# Side-chain preferences of a minibinder against dihydrofolate reductase

A proline at the start of a helix marks the site considered here on dihydrofolate reductase from Myxococcia. Its ring and a nearby leucine offer a nonpolar surface, bordered by lysines, arginines and an aspartate. The binder is a helical miniprotein of 69 residues.

Target sequence: MSFDVVVAADLEWGIGKANGLPWPKLPGDLAHFKRVTSAAAEGKRNAIIMGRKTWESTEVRGRPLPKRLNVVITRGTLSVPDGVLVAGSIDAALARVGEVADIDTTFIVGGAQIFTDAFAHTQLRYVYLTRVQGRFGCDTRIPDLDNEADLTAVAWSGACEGEDNGVRYRIDRLAR

Starting binder sequence: MTEKEAREKLEKMNWSELEDVVFNGLLPHYLSEEEDEARIADYRAAKTDEDLIETSLKMFRRHGALPDV

Folding the sequences together gives this model.
Amino acid sequence: MSFDVVVAADLEWGIGKANGLPWPKLPGDLAHFKRVTSAAAEGKRNAIIMGRKTWESTEVRGRPLPKRLNVVITRGTLSVPDGVLVAGSIDAALARVGEVADIDTTFIVGGAQIFTDAFAHTQLRYVYLTRVQGRFGCDTRIPDLDNEADLTAVAWSGACEGEDNGVRYRIDRLAR
Amino acid sequence: MTEKEAREKLEKMNWSELEDVVFNGLLPHYLSEEEDEARIADYRAAKTDEDLIETSLKMFRRHGALPDV
């Protein structure tokens, strides 16, 4: 089954610092994330796959994102709320999602190792990339999607630019 | 929890904690696109702690709870 990625990265391809996002609050990017990951065909819902560090991050705090099937990737033991799934890898997570009726689109939403594996995966379809126009001293990064991935921008009505809290950003959709 | 109790909780928070309440409400709670747009507009216009408190109380009145921070 195919999957999409939703990611925000700064000018140095940084995605995180300590246990959270490294830039000030970007409500436009949060609305984009929620809109893209929640938009499903009538009668269906989407799935969201994330690594354990992202699940435990200050943004998520072990709370399932509502109205979406949450899947947490970990090699260890993890206690999760009812309705949340656990898997050992991207392939295992996709298999678990494939067993659930009424899933429309599957999204991978972090963290860095999960993204790195996703960008090399043959089932990758779209990357929704928020380009945060700054350098935030991140300790966690993804590959340079402009030079180290076979991805290019594709036409998409949701492509836009924004600015929040003095930080500019651009949102595009990439594909192979 | 009553609205009075919710306000008292919010009044003990600083700006950063109030921002977290506003944004955690976007992530963990399902809101309509219209509700999200209104909350973002209120956040962008906010200048004082009271502005963010009122933004959070609008969420409380609609959904009967405050998001965790």

All structures, and every rise or fall in binding described here, are computed predictions that no measurement has confirmed.

In the starting design, the binder's second helix places F23 against target P27 and L30, L27 against target L30, and E19 and D20 beside target K25. Its third helix rests I40 and Y43 on target P27, while binder E33, D36 and R44 form salt bridges with target R35, K34 and D164, respectively. Each variant is made from, and compared with, the best design so far, called the baseline.

## The helices around target P27 and D164

The mutation I40W, in the binder's third helix, sharply decreases predicted affinity. Isoleucine lies against target P27, whereas the tryptophan variant cannot be placed on the target with confidence. The large indole may not fit where the helix approaches the proline.

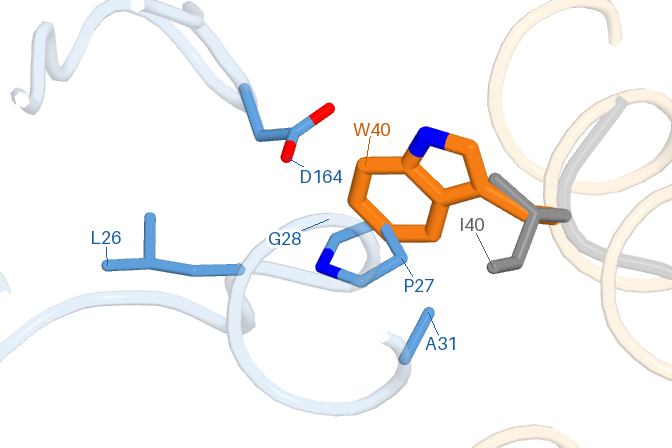
I40W laid onto the earlier design's pose near target P27, G28 and A31, with the old side chain gray, the new one orange and target residues blue. Only one of the repeated predictions is pictured each time, with dashes for its possible hydrogen bonds; the discussion ignores those that don't recur across predictions.

One turn along the same helix, R44N scores far below the baseline. The arginine pairs with target D164, and with asparagine in its place no reliable binding arrangement emerges. A short, neutral amide probably lacks both the reach and the charge to serve this aspartate.

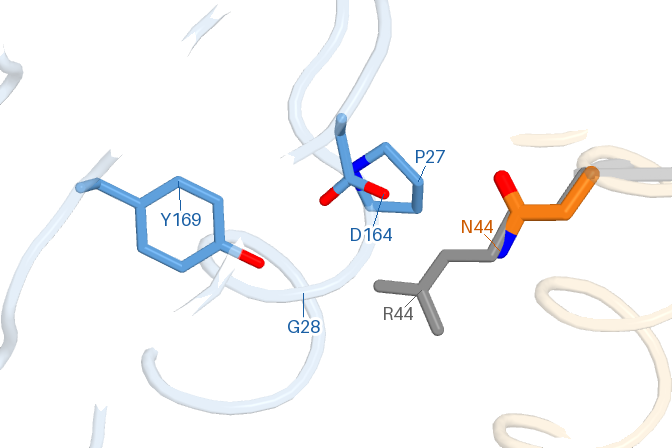
R44N superimposed on the earlier design's pose, beside target P27, D164 and Y169.

A variant combining L27V, H29Y and R44H comes out far behind in the prediction. In the baseline, binder L27 meets target L30, the loop residue H29 only grazes target K34 and P66, and R44 holds the salt bridge to target D164. The variant's placement is too uncertain to assign new contacts, and this comparison alone cannot divide the loss among the three mutations.

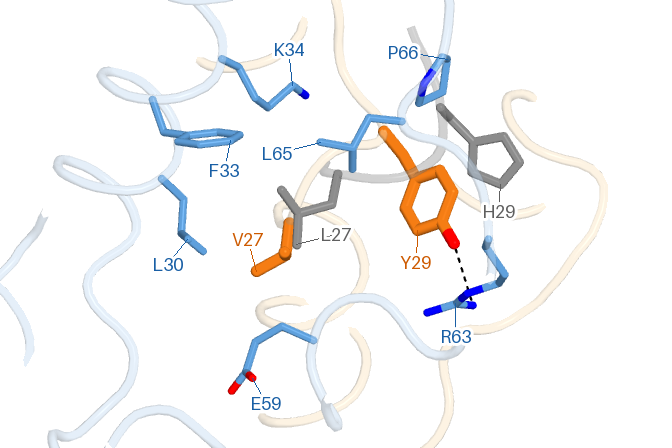
H29Y and L27V, with target L30, F33, K34 and P66 among the surrounding residues.

With E19Q and L26V in the second helix and Y43E in the third, predicted affinity decreases greatly. Binder E19 originally touches target K25, binder L26 has no consistent partner, and Y43 both covers target P27 and hydrogen-bonds to target N165. No dependable complex is obtained for the variant. Exchanging an aromatic ring for a carboxylate beside the proline is a plausible cause, although Y43E is not tested alone.

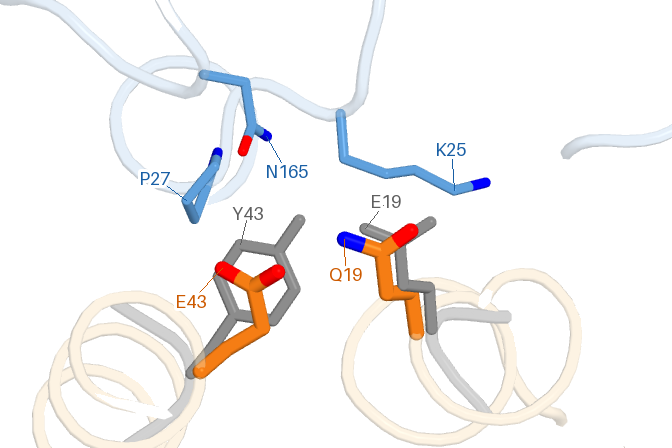
Y43E and E19Q laid onto the earlier design's pose, with target K25, P27 and N165.

The single mutation I40R scores far below the baseline. The isoleucine that touched target P27 is gone, and the binder's position becomes uncertain. Arginine and tryptophan differ chemically but are both larger than isoleucine, which suggests that this position suits a compact nonpolar side chain.

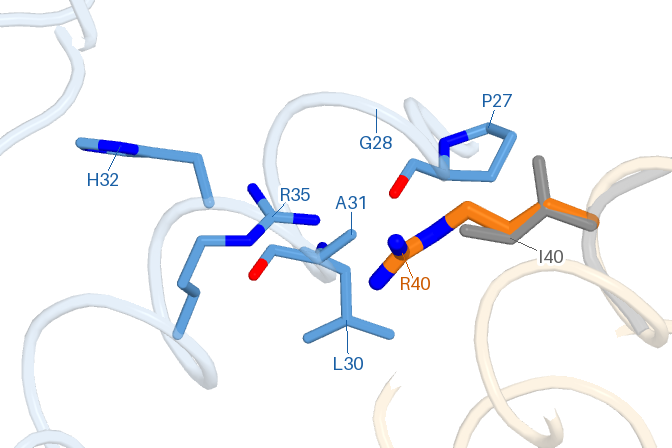
I40R overlaid on the earlier design's pose, near target P27, A31, H32 and R35.

## From target K34 across to the R63 loop

Together, N24S, L26M and E33Q leave predicted affinity about unchanged. Serine gives up the faint contacts of binder N24 with target E59 and R63, and glutamine reduces the salt bridge with target R35 to a passing touch. Binder M26, meanwhile, meets target L30 and makes a backbone hydrogen bond to target K34. The gains and losses may cancel, or each may be small. None of these mutations is carried forward.

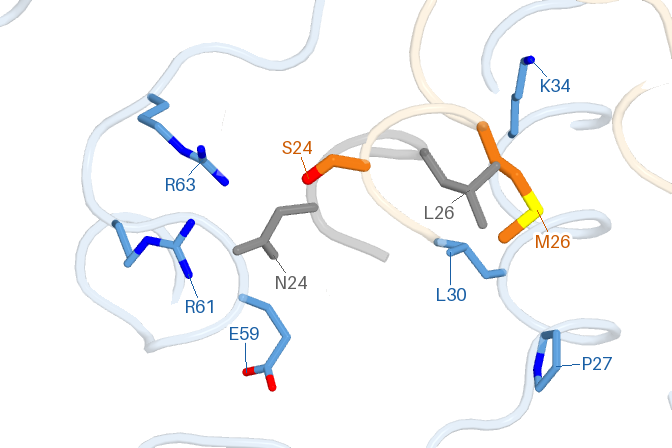
L26M and N24S, shown with target L30, K34, E59 and R63.

On its own, R44H comes out far behind in the prediction. Where arginine bridged to target D164, histidine yields no trustworthy model of the complex. Like asparagine, it is shorter than arginine and mostly uncharged, supporting the inference that length and positive charge matter here. This mutation could account for the earlier loss alongside L27V and H29Y, whose own effects remain unknown.

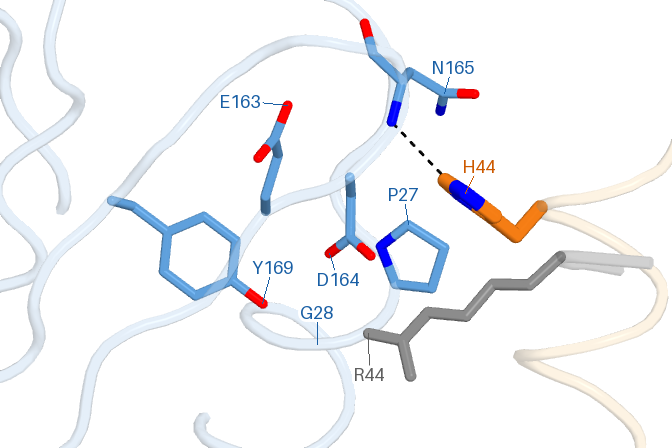
R44H near target P27, E163, D164 and Y169.

In the second helix, D20W scores level with the baseline and is not retained. The aspartate's salt bridge to target K25 gives way to a tryptophan that lies against target R61 and R63 and hydrogen-bonds to the backbone of target T58. Elsewhere, binder L26 gains contact with target P66, while binder V69 loses its backbone hydrogen bond to target R61. One set of interactions appears to replace another of similar worth.

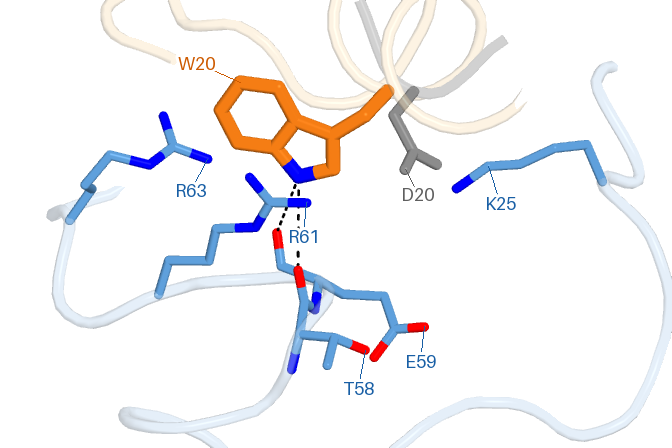
D20W with target K25, T58, R61 and R63.

At the end of the second helix, P28H greatly increases predicted affinity, and this variant becomes the baseline. The proline has no persistent contact with the target. Histidine hydrogen-bonds to the backbone of target E59 and V60 and nestles against target V60 and R63. Its flat, polar ring seems well suited to a loop that offers both backbone groups and side-chain surface.

Contacts also appear farther away: binder F23 reaches target L26, binder I40 reaches target A31, and binder R44 meets target P27. Removing the proline may therefore also help the binder settle more closely, an effect that cannot be separated from that of adding histidine.

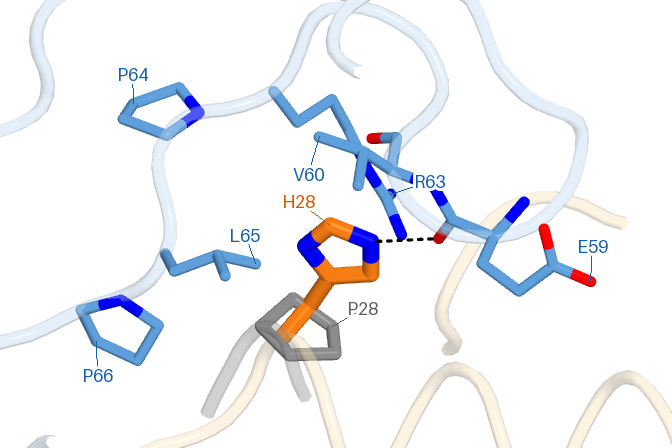
P28H beside target E59, V60, R63 and L65.

## The charged borders at target D164, K67 and K34

The combination of N24D, E37Q and R44V scores far below the new baseline. Binder N24 only brushes target T58, E59 and R61, and E37 is similarly marginal at target R35, whereas R44 engages both target P27 and D164. The variant has no well-defined placement. Loss of the arginine is the likeliest explanation given the single mutations at that position, but the other two changes may contribute.

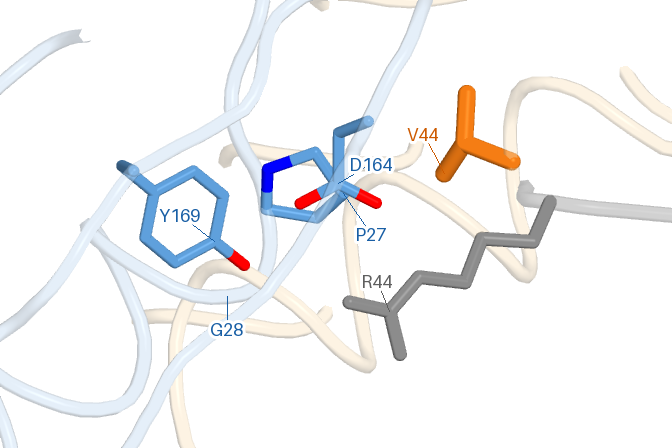
R44V laid onto the earlier design's pose, with target P27, G28, D164 and Y169.

In the loop between the binder's second and third helices, Y30D makes little difference to predicted affinity. Tyrosine rests against target K67, and aspartate keeps that contact while adding a salt bridge. An exposed ion pair often yields little net benefit because both charges already interact well with water, which may be the case here. The baseline keeps its tyrosine.

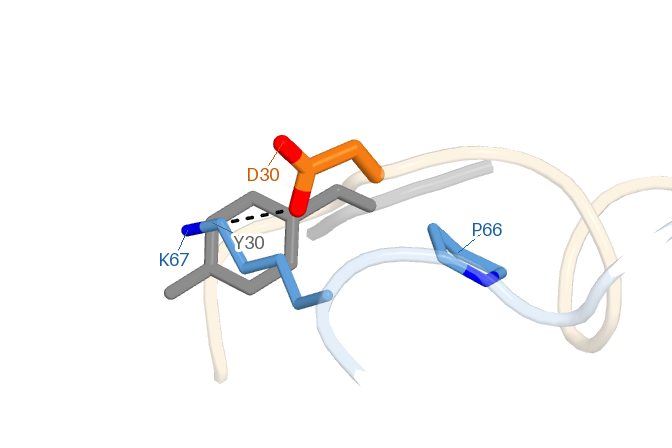
Y30D next to target P66 and K67.

When L26T, D36Y and I40V are made together, predicted affinity decreases steeply. In this baseline, binder L26 touches target L30 and makes a backbone hydrogen bond to target K34; threonine keeps only the former. Binder Y36 loses the aspartate's salt bridge to target K34, although it spreads over target L30, A31 and K34 and hydrogen-bonds to the backbone of target P27 and A31. Binder V40 still reaches target P27 but no longer A31. The tyrosine's new contacts apparently fail to offset the losses, though no single mutation can be blamed.

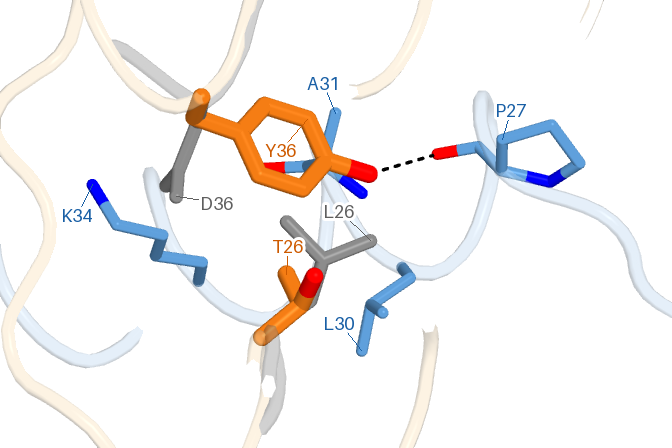
D36Y and L26T with target P27, L30, A31 and K34.

Back in the binder's loop, Y30F comes out even in the prediction and is not kept. Phenylalanine preserves the contact with target K67 and adds one with target P66. Since tyrosine, phenylalanine and aspartate perform alike, neither the hydroxyl nor the ring seems essential at binder position 30.

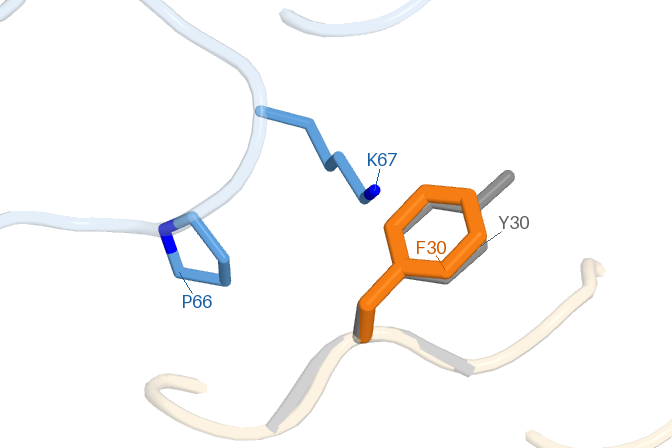
Y30F alongside target P66 and K67.

A variant joining Y30D to A65D and D68G, both in the binder's C-terminal tail, scores above the baseline and replaces it. Binder D30 lies against target P66 and K67 and forms a salt bridge with the lysine. Binder D65 pairs with target R63, where alanine had no stable partner, while D68G surrenders a salt bridge to that same arginine and leaves only a slight touch on target R61. Binder H28 also gains contact with target L65, and I40 loses target A31.

Because Y30D alone is neutral, the gain probably involves the tail mutations or their combination with it. Position 65 may present a carboxylate to target R63 more favorably than position 68, but neither tail mutation is isolated.

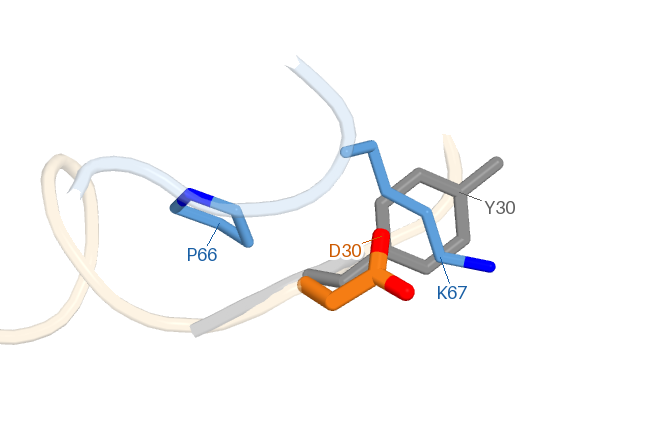
The Y30D mutation of this variant, with target P66 and K67.

With E19Q, D36E and I40V, the design comes out behind in the prediction. Binder Q19 trades contact with target K25 for a hydrogen bond to target N165. Binder E36 keeps the salt bridge to target K34 but loses the close packing against it, and V40 scarcely reaches target P27. Binder F23 also shifts from target L26 and P27 toward target L21, and binder L27 loses target F33. These conservative mutations seem collectively to loosen the fit around the proline, and they are not retained.

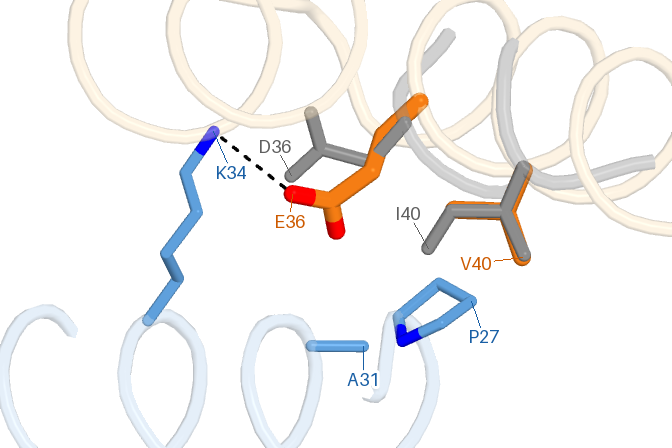
D36E and I40V near target P27, A31 and K34.

## The interface as a whole

The best design of the series carries P28H, Y30D, A65D and D68G. Its predicted affinity is far above that of the starting design, and its interface is modelled with confidence.

Final binder sequence: MTEKEAREKLEKMNWSELEDVVFNGLLHHDLSEEEDEARIADYRAAKTDEDLIETSLKMFRRHGDLPGV

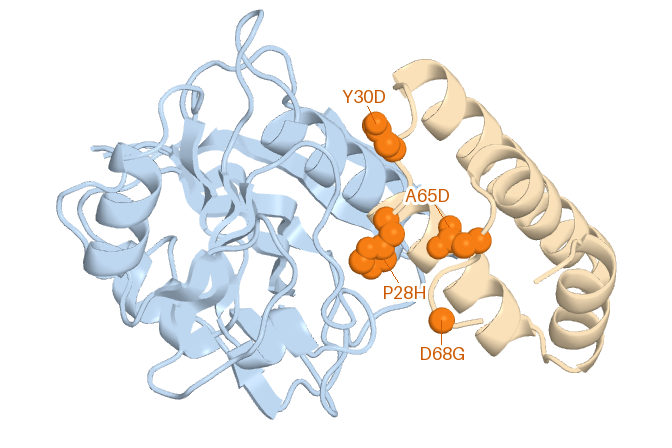
The whole final complex, with the target pale blue, the binder pale orange and side chains that differ from the start as orange spheres.

The predictions favor a binder that covers target P27 and L30 with closely fitting nonpolar groups: aromatic rings at binder positions 23 and 43, leucine at 26 and isoleucine at 40, with leucine at 27 extending the surface to target F33 and L65. Of these, only position 40 is tested by single mutations. The clearest other preferences are arginine at 44, reaching target D164, and histidine in place of proline at 28, bonding to the backbone of target E59 and V60.

Around this core, the favored design sets acidic residues at binder positions 20, 30, 33, 36 and 65 against target K25, K67, R35, K34 and R63, respectively, although positions 20, 30 and 33 tolerate alternatives. The predictions argue against tryptophan or arginine at 40 and shorter, neutral residues at 44. Less certainly, because the evidence comes from combined mutations, they also disfavor valine at 40, glutamate at 43 and replacement of the aspartate at 36.